The binder covered a largely helical surface of a DUF6714 family protein from Roseateles, where a hydrophobic patch of phenylalanine, isoleucine and valine lay among acidic side chains and neighbouring loops.

Target sequence: MSFDSLHEAFSHRAKPGVLISSTELTEDEVAGVLAIGERDWHELTLDTLEENFDAINLMALEAFIYYLPGVMLATLKEDTRNAITAVTVASMLDRTPNPDLWDSHFLARWPQLNVKELSVVADWIVWLGGSGDFALDETSLIRALENLELLKQDAGQAGRLG

The starting design was a three-helix minibinder of 75 residues: MKKKINLKKRLRRLMRFFGLGGYVDLDDFSPDEIEELFEFVLSAFLLFRKNPSGRSRFTRLKFREMIKDFIRKLK

A model of the two together, with the target as the first chain:
């Protein structure tokens, strides 16, 4: 997995004008999302992501997609797999690999990615597991990869190749 | 070793998320205890956020008490 493949897959995504769509966030939760939003995704540091580790759960869906490669890039640059944000993103994919059971939050996010983007995420999941000490066990990572394969098949059939 | 130092910092952040900032001095914990506590508190956070309904058998307050109990068993 390489820095160039991240940029190639995600460079077409524009920074969204809306970072937060929920009106129910606390002031601290809003501040955390805005702290991430001060940067473009390729400028995020692991420390910023970890200081605001809950933001990835709270941001608007378009912001999630835009900042997703920032999480991956930061973990690769720092060679650090067990960042809270990284485990959080991987855990989103750790679900029963059956599209009929995917909840609305999952369906709003992951099906928007194209085949190139999903392939990069899959490579990153494999990289996370390669250390042997990642916080999610092998079964969880296998489920994540199964869901990514289902998502890639859907994206490919829909013509979202990247 | 670099990962161990960063782990304690991450654990402090997770403890604050559950309202347990300052509940214990993590410098009193061995590296193995820090790893165990981190895994427990991280699992609590992931479970709390993975639940799509507002009705979870594990609320943030329940997780707070479970974390306190876990710490008592470590010490």
């Amino acid at each position: 997995m390489s820095f160039d493949s991240l940029h190639e897959a995600f460079s077409h995504r524009a920074k969204p004008g809306v970072l937060i769509s929920s009106t129910e966030l606390t002031e601290d939760e809003v501040a955390g999302v805005l702290a991430i939003g001060e940067r473009d995704w390729h400028e995020l540091t692991l420390d910023t992501l970890e200081e605001n580790f809950d933001a990835i759960n709270l941001m608007a869906l378009e912001a999630f997609i835009y900042y997703l490669p920032g999480v991956m890039l930061a973990t690769l640059k720092e060679d650090t797999r067990n960042a809270i944000t990284a485990v959080t993103v991987a855990s989103m994919l750790d679900r029963t690999p059956n599209p009929d059971l995917w909840d609305s939050h999952f369906l709003a996010r992951w099906p928007q990615l194209n085949v190139k983007e999903l392939s990069v995420v899959a490579d990153w999941i494999v990289w996370l597991g390669g250390s042997g000490d990642f916080a999610l066990d092998e079964t969880s990572l296998i489920r994540a990869l199964e869901n990514l394969e289902l998502l890639k098949q859907d994206a490919g059939q829909a013509g979202r190749l990247g | 070793m670099k990962k161990k130092i960063n782990l304690k910092k991450r654990l402090r952040r997770l403890m604050r998320f559950f309202g347990l900032g300052g509940y214990v001095d993590l410098d009193d914990f061995s590296p193995d205890e820090i790893e165990e506590l981190f895994e427990f508190v991280l699992s609590a956070f992931l479970l709390f956020r993975k639940n799509p309904s507002g009705r979870s058998r594990f609320t943030r307050l329940k997780f707070r008490e479970m974390i306190k109990d876990f710490i008592r068993k470590l010490k």

Every structure and binding outcome here came from prediction, and nothing was measured. The binder's first two helices lay over the target's Phe53, Ile84 and Val87, with basic side chains reaching the surrounding carboxylates. Each variant was made by changing binder residues in the baseline, the best design up to that point, and was compared with it.

## Variant 1

Leucine 14 to valine was paired with arginine 60 to glycine. Leu14, in helix 1, had rested on the target's Phe53 and Ile84, while Arg60, in helix 3, had grazed its Glu29. Introduced into the baseline, the changes produced a large loss in predicted binding. No reliable placement of the binder emerged. Valine may have underfilled the patch and glycine may have loosened its helix, but their effects could not be separated.

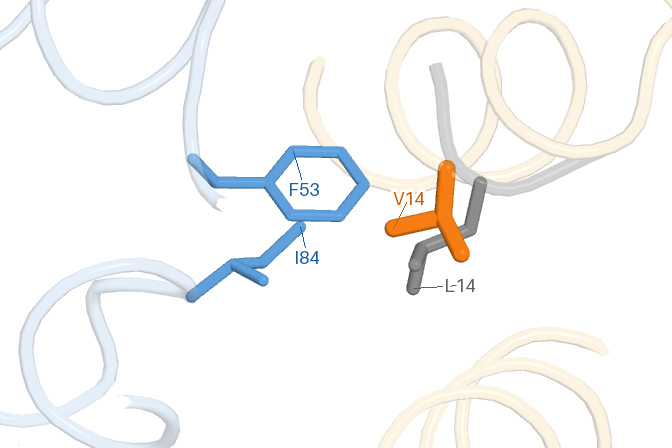
Leucine 14 to valine beside target Phe53 and Ile84, with the old side chain gray, the new one orange and target residues blue. Here and below, any dashes link polar atoms that lie close in one sampled model; only those that persist from model to model count as bonds in the text.

## Variant 2

Lysine 2 to histidine came with phenylalanine 45 to arginine. Lys2 had brushed target Glu78, and Phe45, in helix 2, had lain against target Phe53, Asp54 and Ile84. Predicted binding after these changes deteriorated sharply. The binder's position became uncertain, probably because a charged group had replaced an aromatic ring on the hydrophobic patch.

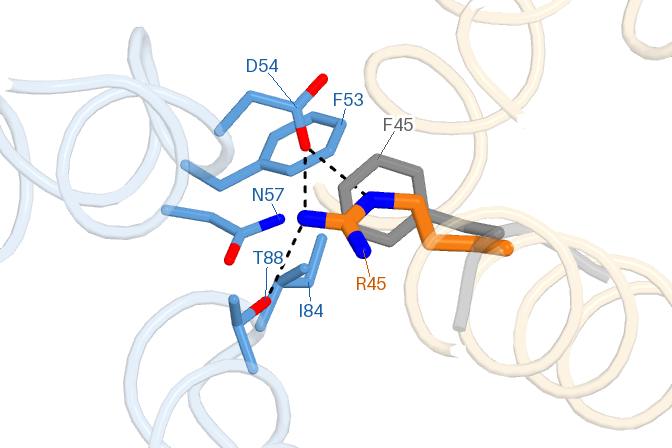
Phenylalanine 45 to arginine, with target Phe53, Asp54 and Ile84.

## Variant 3

The changes were phenylalanine 17 to histidine and phenylalanine 45 to valine. Both rings had touched target Phe53, with Phe45 also meeting target Asp54 and Ile84. Computed against the baseline, the outcome was strongly negative for binding. The complex could not be modelled with confidence, which suggested that a polar ring and a short side chain covered the patch poorly.

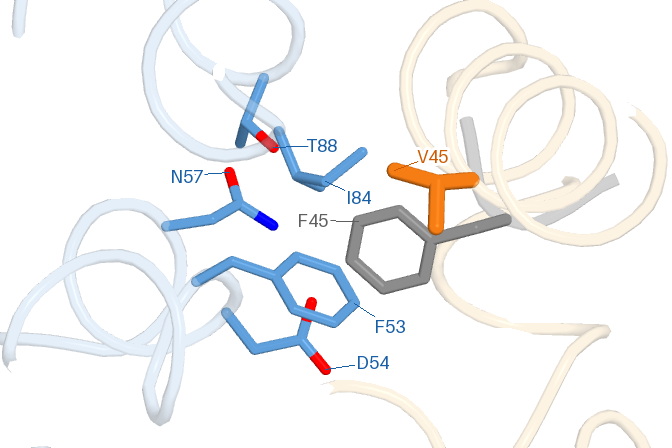
Phenylalanine 45 to valine, with target Phe53, Asp54 and Ile84.

## Variant 4

Leucine 42 to lysine was combined with lysine 50 to arginine. Leu42 had sat on target Val87, and Lys50 had held target Asp94 through a salt bridge and a backbone hydrogen bond. Expected binding went down steeply, and no dependable arrangement was found. Since arginine preserved the charge at position 50, the likelier cause was lysine's charge beside the target's nonpolar Val87.

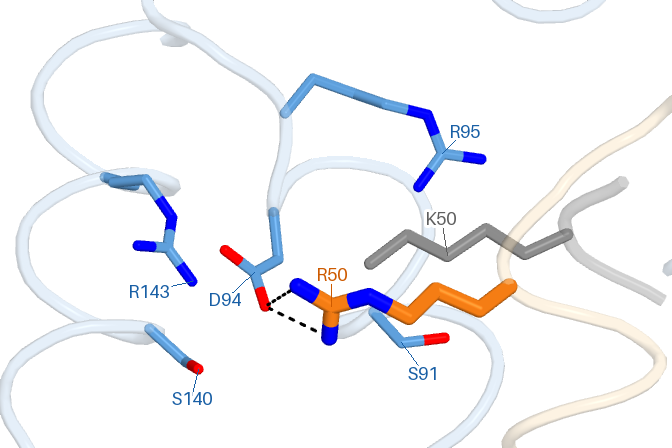
Lysine 50 to arginine, with target Ser91, Asp94 and Arg95.

## Variant 5

Phenylalanine 17 to tyrosine and lysine 50 to glutamate altered residues that had met target Phe53 and Asp94, respectively. In the baseline, they produced a large loss in modelled binding. Tyr17 touched target Phe53 and Asp54, Glu50 paired with target Arg95, and the binder's Arg49 lost its salt bridge to Asp54. The added hydroxyl may have disturbed that bridge, although the charge reversal could also have contributed.

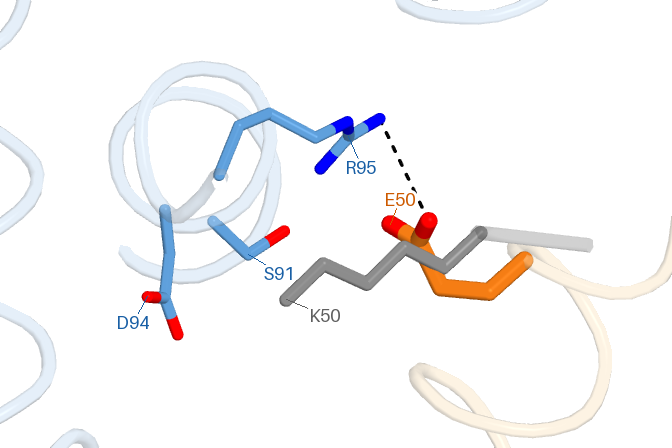
Lysine 50 to glutamate, with target Ser91, Asp94 and Arg95.

## Variant 6

This variant changed arginine 10 to methionine and arginine 13 to glutamine. On the target, Arg10 had paired with Glu50 and touched Ile84, while Arg13 had paired with Asp47 and lain along Glu50, Glu51 and Phe53. Predicted binding remained comparable, and the baseline was kept. Met10 settled against target Asn82, Ala83 and Ile84, and Gln13 met target Phe53 and hydrogen bonded to the backbone of Glu50. These contacts apparently offset the lost salt bridges.

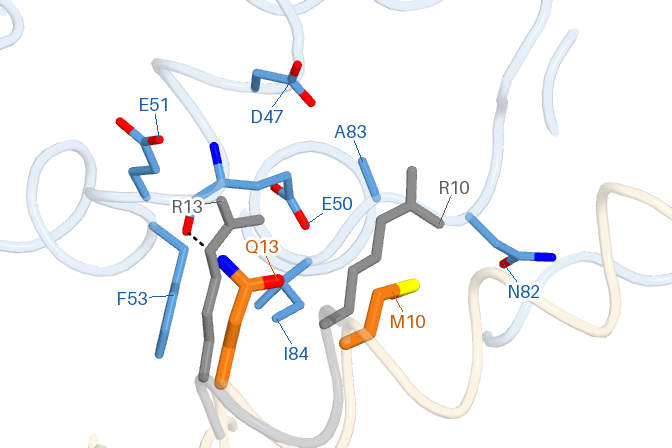
Arginine 10 to methionine and arginine 13 to glutamine, with target Asp47, Glu50, Phe53 and Ile84.

## Variant 7

Leucine 14 to valine was joined by leucine 42 to valine. Leu14 had covered target Phe53 and Ile84, and Leu42 had covered target Val87. Against the baseline, the computed outcome was negative for binding. Both valines kept those partners, but binder Arg13 lost target Asp47 and Phe53, and binder Leu46 left Val87. Shorter side chains may have changed how the helices sat.

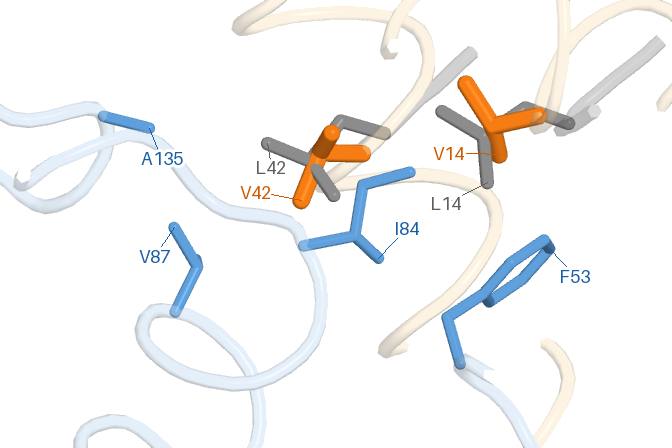
Leucines 14 and 42 to valine, with target Phe53, Ile84 and Val87.

## Variant 8

Lysine 2 to aspartate accompanied arginine 13 to leucine. Lys2 had only skimmed target Glu78, whereas Arg13 had bridged to target Asp47 and touched Glu50, Glu51 and Phe53. Predicted binding went up, and both changes entered the baseline. Leu13 gave up the salt bridge, kept the other contacts and added target Ile84. Asp2 had no lasting partner, and binder Lys50 gained a hydrogen bond to the backbone of target Ser91. Fuller coverage of the hydrophobic patch was a plausible reason, though neither change was tested alone.

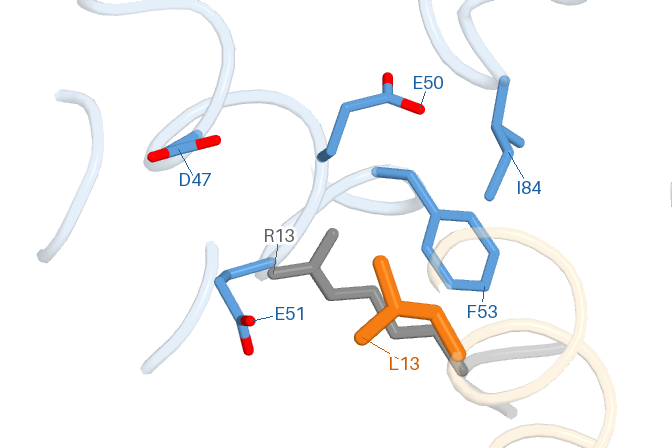
Arginine 13 to leucine, with target Asp47, Glu50, Phe53 and Ile84.

## Variant 9

Phenylalanine 17 to tyrosine was paired with arginine 49 to glutamate. Phe17 had rested on target Phe53, and Arg49 had bridged to target Glu29 and Asp54 while touching Asn57. Introduced into the baseline, the pair produced a large loss in computed binding. Tyr17 again reached target Asp54, and Glu49 hydrogen bonded to target Asn57. Binder Arg60 took over the bridge to Glu29, but contacts with target Thr88 and the Ser91 backbone lapsed. A carboxylate among acidic residues was probably unfavorable, and the tyrosine may have added to the cost.

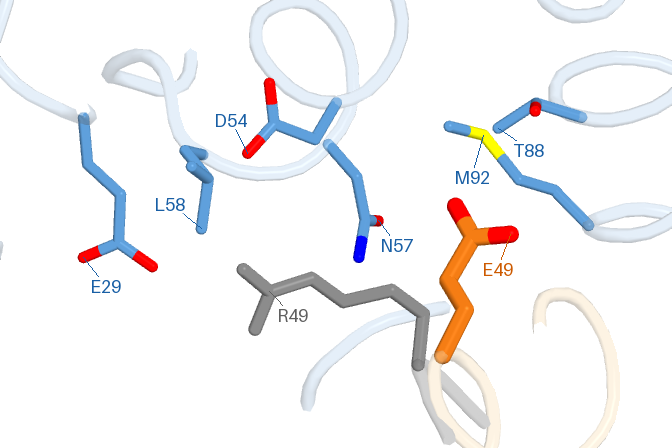
Arginine 49 to glutamate, with target Glu29, Asp54 and Asn57.

## Variant 10

The changes were arginine 10 to phenylalanine and leucine 14 to valine. Arg10 had paired with target Glu50 and touched Ala83 and Ile84, and Leu14 had covered target Phe53 and Ile84. Modelled binding afterward deteriorated greatly. With no trustworthy placement, there were no new contacts to interpret. Valine 14 had now appeared in three losses with different companions, suggesting that leucine's reach mattered.

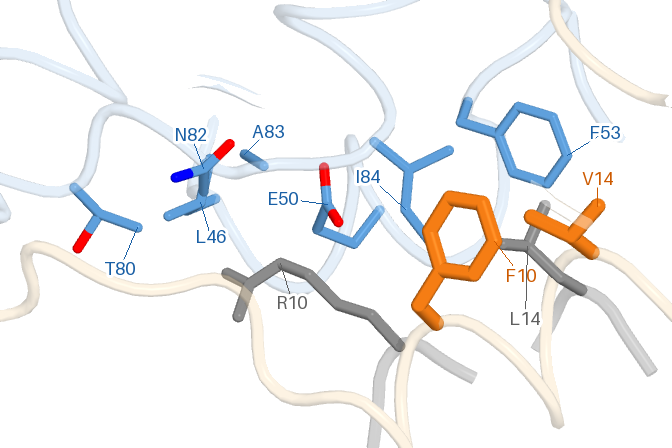
Arginine 10 to phenylalanine and leucine 14 to valine, with target Glu50, Phe53 and Ile84.

## Variant 11

Arginine 16 to histidine came with lysine 50 to alanine. Arg16 had grazed target Glu51, and Lys50 had hydrogen bonded to the target backbone at Ser91 and Asp94. Computed against the baseline, the outcome was flat for binding, and neither change was kept. Neither new residue held a steady contact, and binder Leu46 slipped off target Val87. The lysine's hydrogen bonds therefore seemed dispensable, perhaps because water could replace them.

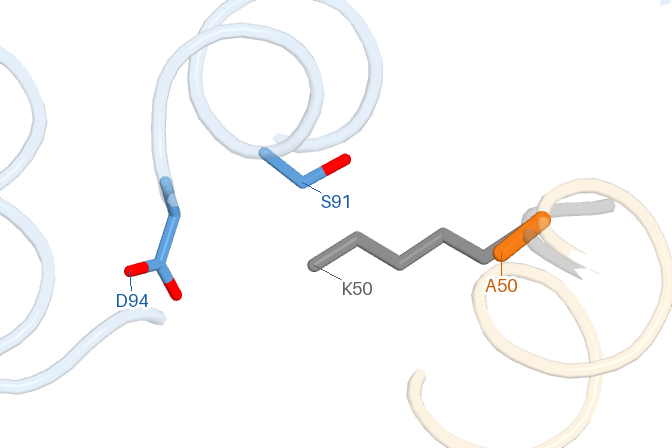
Lysine 50 to alanine, with target Ser91 and Asp94.

## Variant 12

Phenylalanine 45 to tyrosine was combined with leucine 46 to valine. On the target, Phe45 had met Phe53, Asp54 and Ile84, and Leu46 had met Val87, Thr88 and Ser91. Predicted binding stayed put, as did the baseline. Tyr45 kept the ring's contacts and hydrogen bonded to target Asp54 and Asn57, whereas Val46 scarcely reached the surface. Elsewhere, salt bridges formed to target Glu51 and Asp94, the one to Glu29 broke, and binder Leu13 lost some packing. Gains and losses may have cancelled.

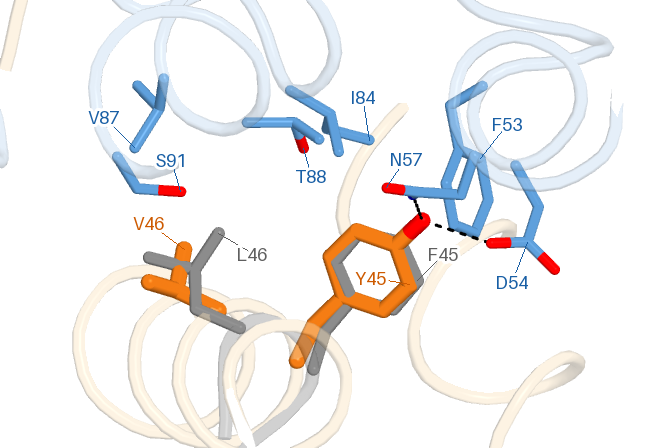
Phenylalanine 45 to tyrosine and leucine 46 to valine, with target Phe53, Asp54, Asn57 and Val87.

## Variant 13

This variant changed arginine 10 to valine and phenylalanine 45 to leucine. Arg10 had engaged target Glu50, Ala83 and Ile84, and Phe45 had engaged target Phe53, Asp54 and Ile84. Placed in the baseline, the changes produced a large loss in expected binding. The binder had no convincing position. As in variants 2 and 3, removing the ring at position 45 was a likely cause, though valine also removed a salt bridge.

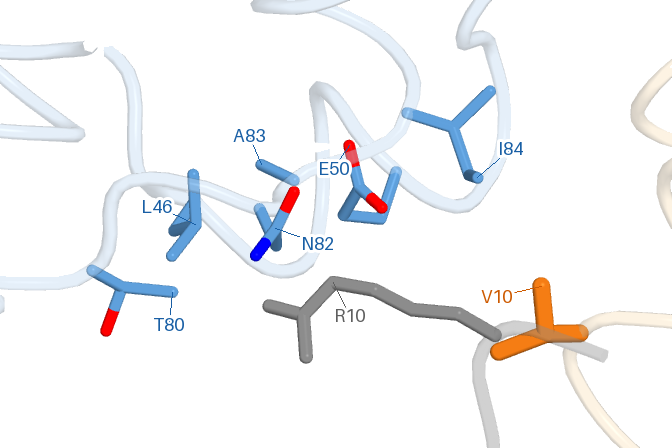
Arginine 10 to valine, with target Glu50, Ala83 and Ile84.

## Variant 14

Leucine 13 to aspartate accompanied arginine 55 to asparagine. Leu13 had touched target Glu50, Glu51, Phe53 and Ile84, while Arg55, in a loop, had no regular partner. Predicted binding remained comparable, and the baseline stood. Asn55 stayed free, Asp13 lay near the like charge of target Glu51, and the binder shifted. Contacts with target Asp47, Phe53 and Val87 were lost, while the binder's N-terminus picked up target Thr80, Arg81 and Asp133. That rearrangement may have compensated for the missing leucine.

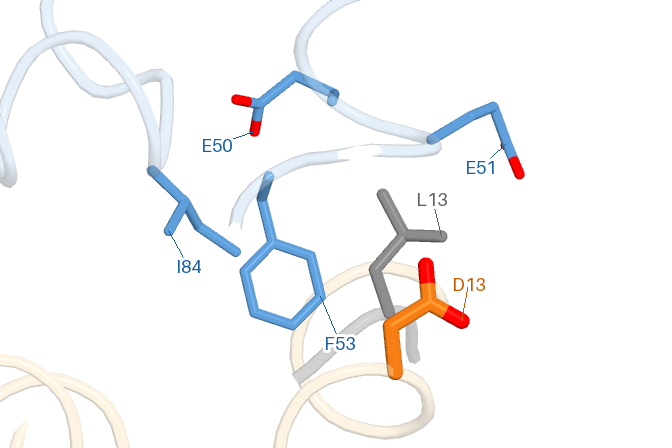
Leucine 13 to aspartate, with target Glu50, Glu51, Phe53 and Ile84.

## Variant 15

Lysine 4 to leucine was paired with leucine 42 to valine. Lys4 had made no persistent contact, and Leu42 had rested on target Val87. Relative to the baseline, the computed outcome was positive for binding, and both changes were carried forward. Leu4 stayed off the target, and Val42 kept Val87. Binder Leu7 and Phe38 gained target Asn82, and Phe38 also reached Ala135, while some contacts with target Glu51, Val87 and Ser91 lapsed. The smaller residue may have let the binder settle toward the target's loops, although Leu4 could have acted indirectly. The result also pointed to valine 14 as the likelier problem in variant 7.

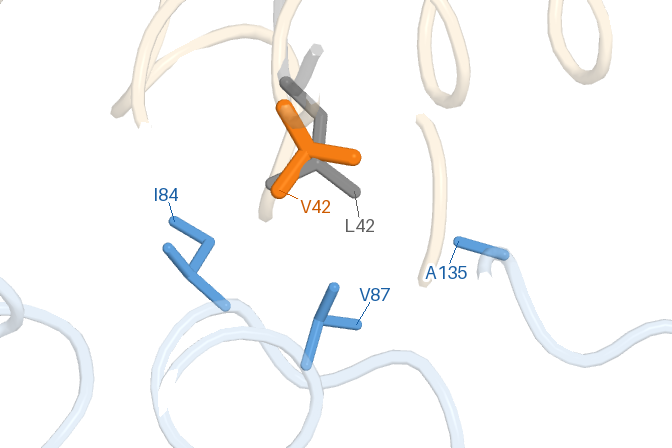
Leucine 42 to valine, with target Ile84, Val87 and Ala135.

## Variant 16

The changes were asparagine 6 to glutamine and phenylalanine 45 to tyrosine. Asn6 had brushed target Thr80, and Phe45 had lain on target Phe53, Asp54 and Ile84. Modelled binding stayed level, and the pair was not adopted. Tyr45 again hydrogen bonded to target Asp54 and Asn57, Gln6 had no stable partner, and binder Leu7 left target Asn82. The new bonds may only have repaid the cost of stripping water from the polar groups.

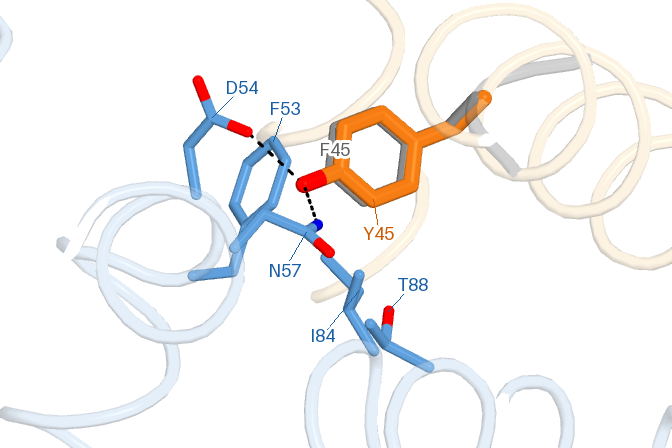
Phenylalanine 45 to tyrosine, with target Phe53, Asp54 and Asn57.

## Variant 17

Phenylalanine 38 to tyrosine joined phenylalanine 45 to tyrosine. Phe38 had touched target Asn82 and Ala135, and Phe45 had touched target Phe53, Asp54 and Ile84. Introduced into the baseline, they produced no net change in predicted binding and were not kept. Both rings held their contacts, with Tyr38 hydrogen bonding to the target's Asn82 backbone and Tyr45 to its Asp54 and Asn57. The rings seemed to matter more than the hydroxyls.

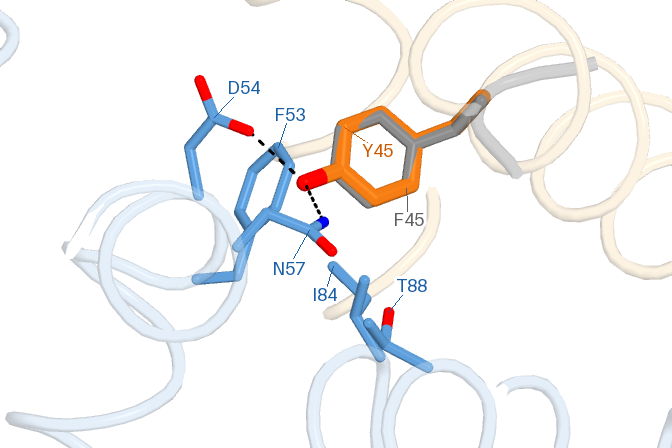
Phenylalanine 45 to tyrosine, with target Asp54, Asn57 and Ile84.

## Variant 18

Asparagine 6 to glutamine came with arginine 72 to lysine. Asn6 had lightly met target Thr80, and Arg72, in helix 3, had no consistent contact. Predicted binding after these changes deteriorated. Neither new residue engaged the target steadily, and binder Leu7 lost target Asn82. The same contact had gone in variant 16 without a net penalty, so the contacts did not explain this result.

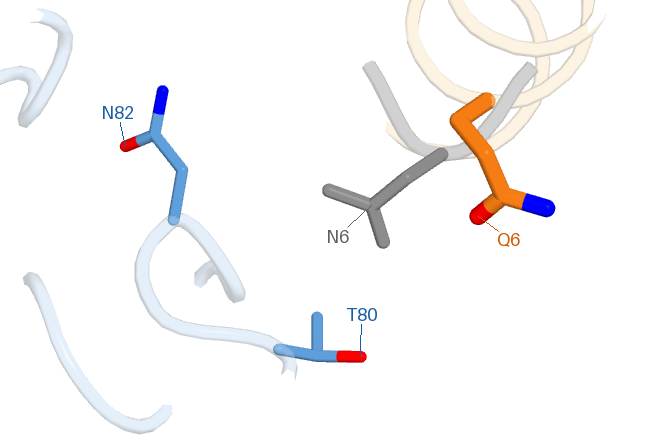
Asparagine 6 to glutamine, with target Thr80 and Asn82.

## The resulting design

Variant 15 was the best overall, with predicted binding far better than at the start. It carried lysine 2 to aspartate, lysine 4 to leucine, arginine 13 to leucine and leucine 42 to valine.

Final sequence: MDKLINLKKRLRLLMRFFGLGGYVDLDDFSPDEIEELFEFVVSAFLLFRKNPSGRSRFTRLKFREMIKDFIRKLK

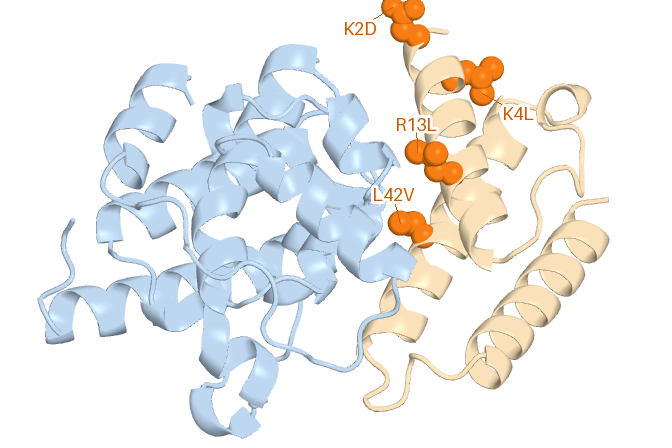
The final complex, with the target pale blue, the binder pale orange and side chains that differ from the start as orange spheres.

## What the predictions favored

Because changes came in pairs, preferences at single positions remained inferences. The predictions favored a hydrophobic centre of binder Leu13, Leu14, Phe17 and Phe45 over the target's Phe53 and Ile84 patch. Position 45 appeared to need an aromatic ring, either phenylalanine or tyrosine, and position 14 the length of leucine. Alongside, valine at 42 sufficed on target Val87, and either ring at 38 covered target Asn82 and Ala135.

At the acidic rim, the favored design kept Arg49 paired with target Glu29 and Asp54, while Lys3, Lys9 and Arg10 reached target Asp133, Asp47 and Glu50, respectively. Some charges seemed replaceable, since variants with methionine at 10 or alanine at 50 held level, and extra tyrosine hydrogen bonds brought no evident gain. The predictions argued against positive charge at 42 or 45, negative charge at 49, more polar rings at 17, valine at 14, and losing the ring at 45.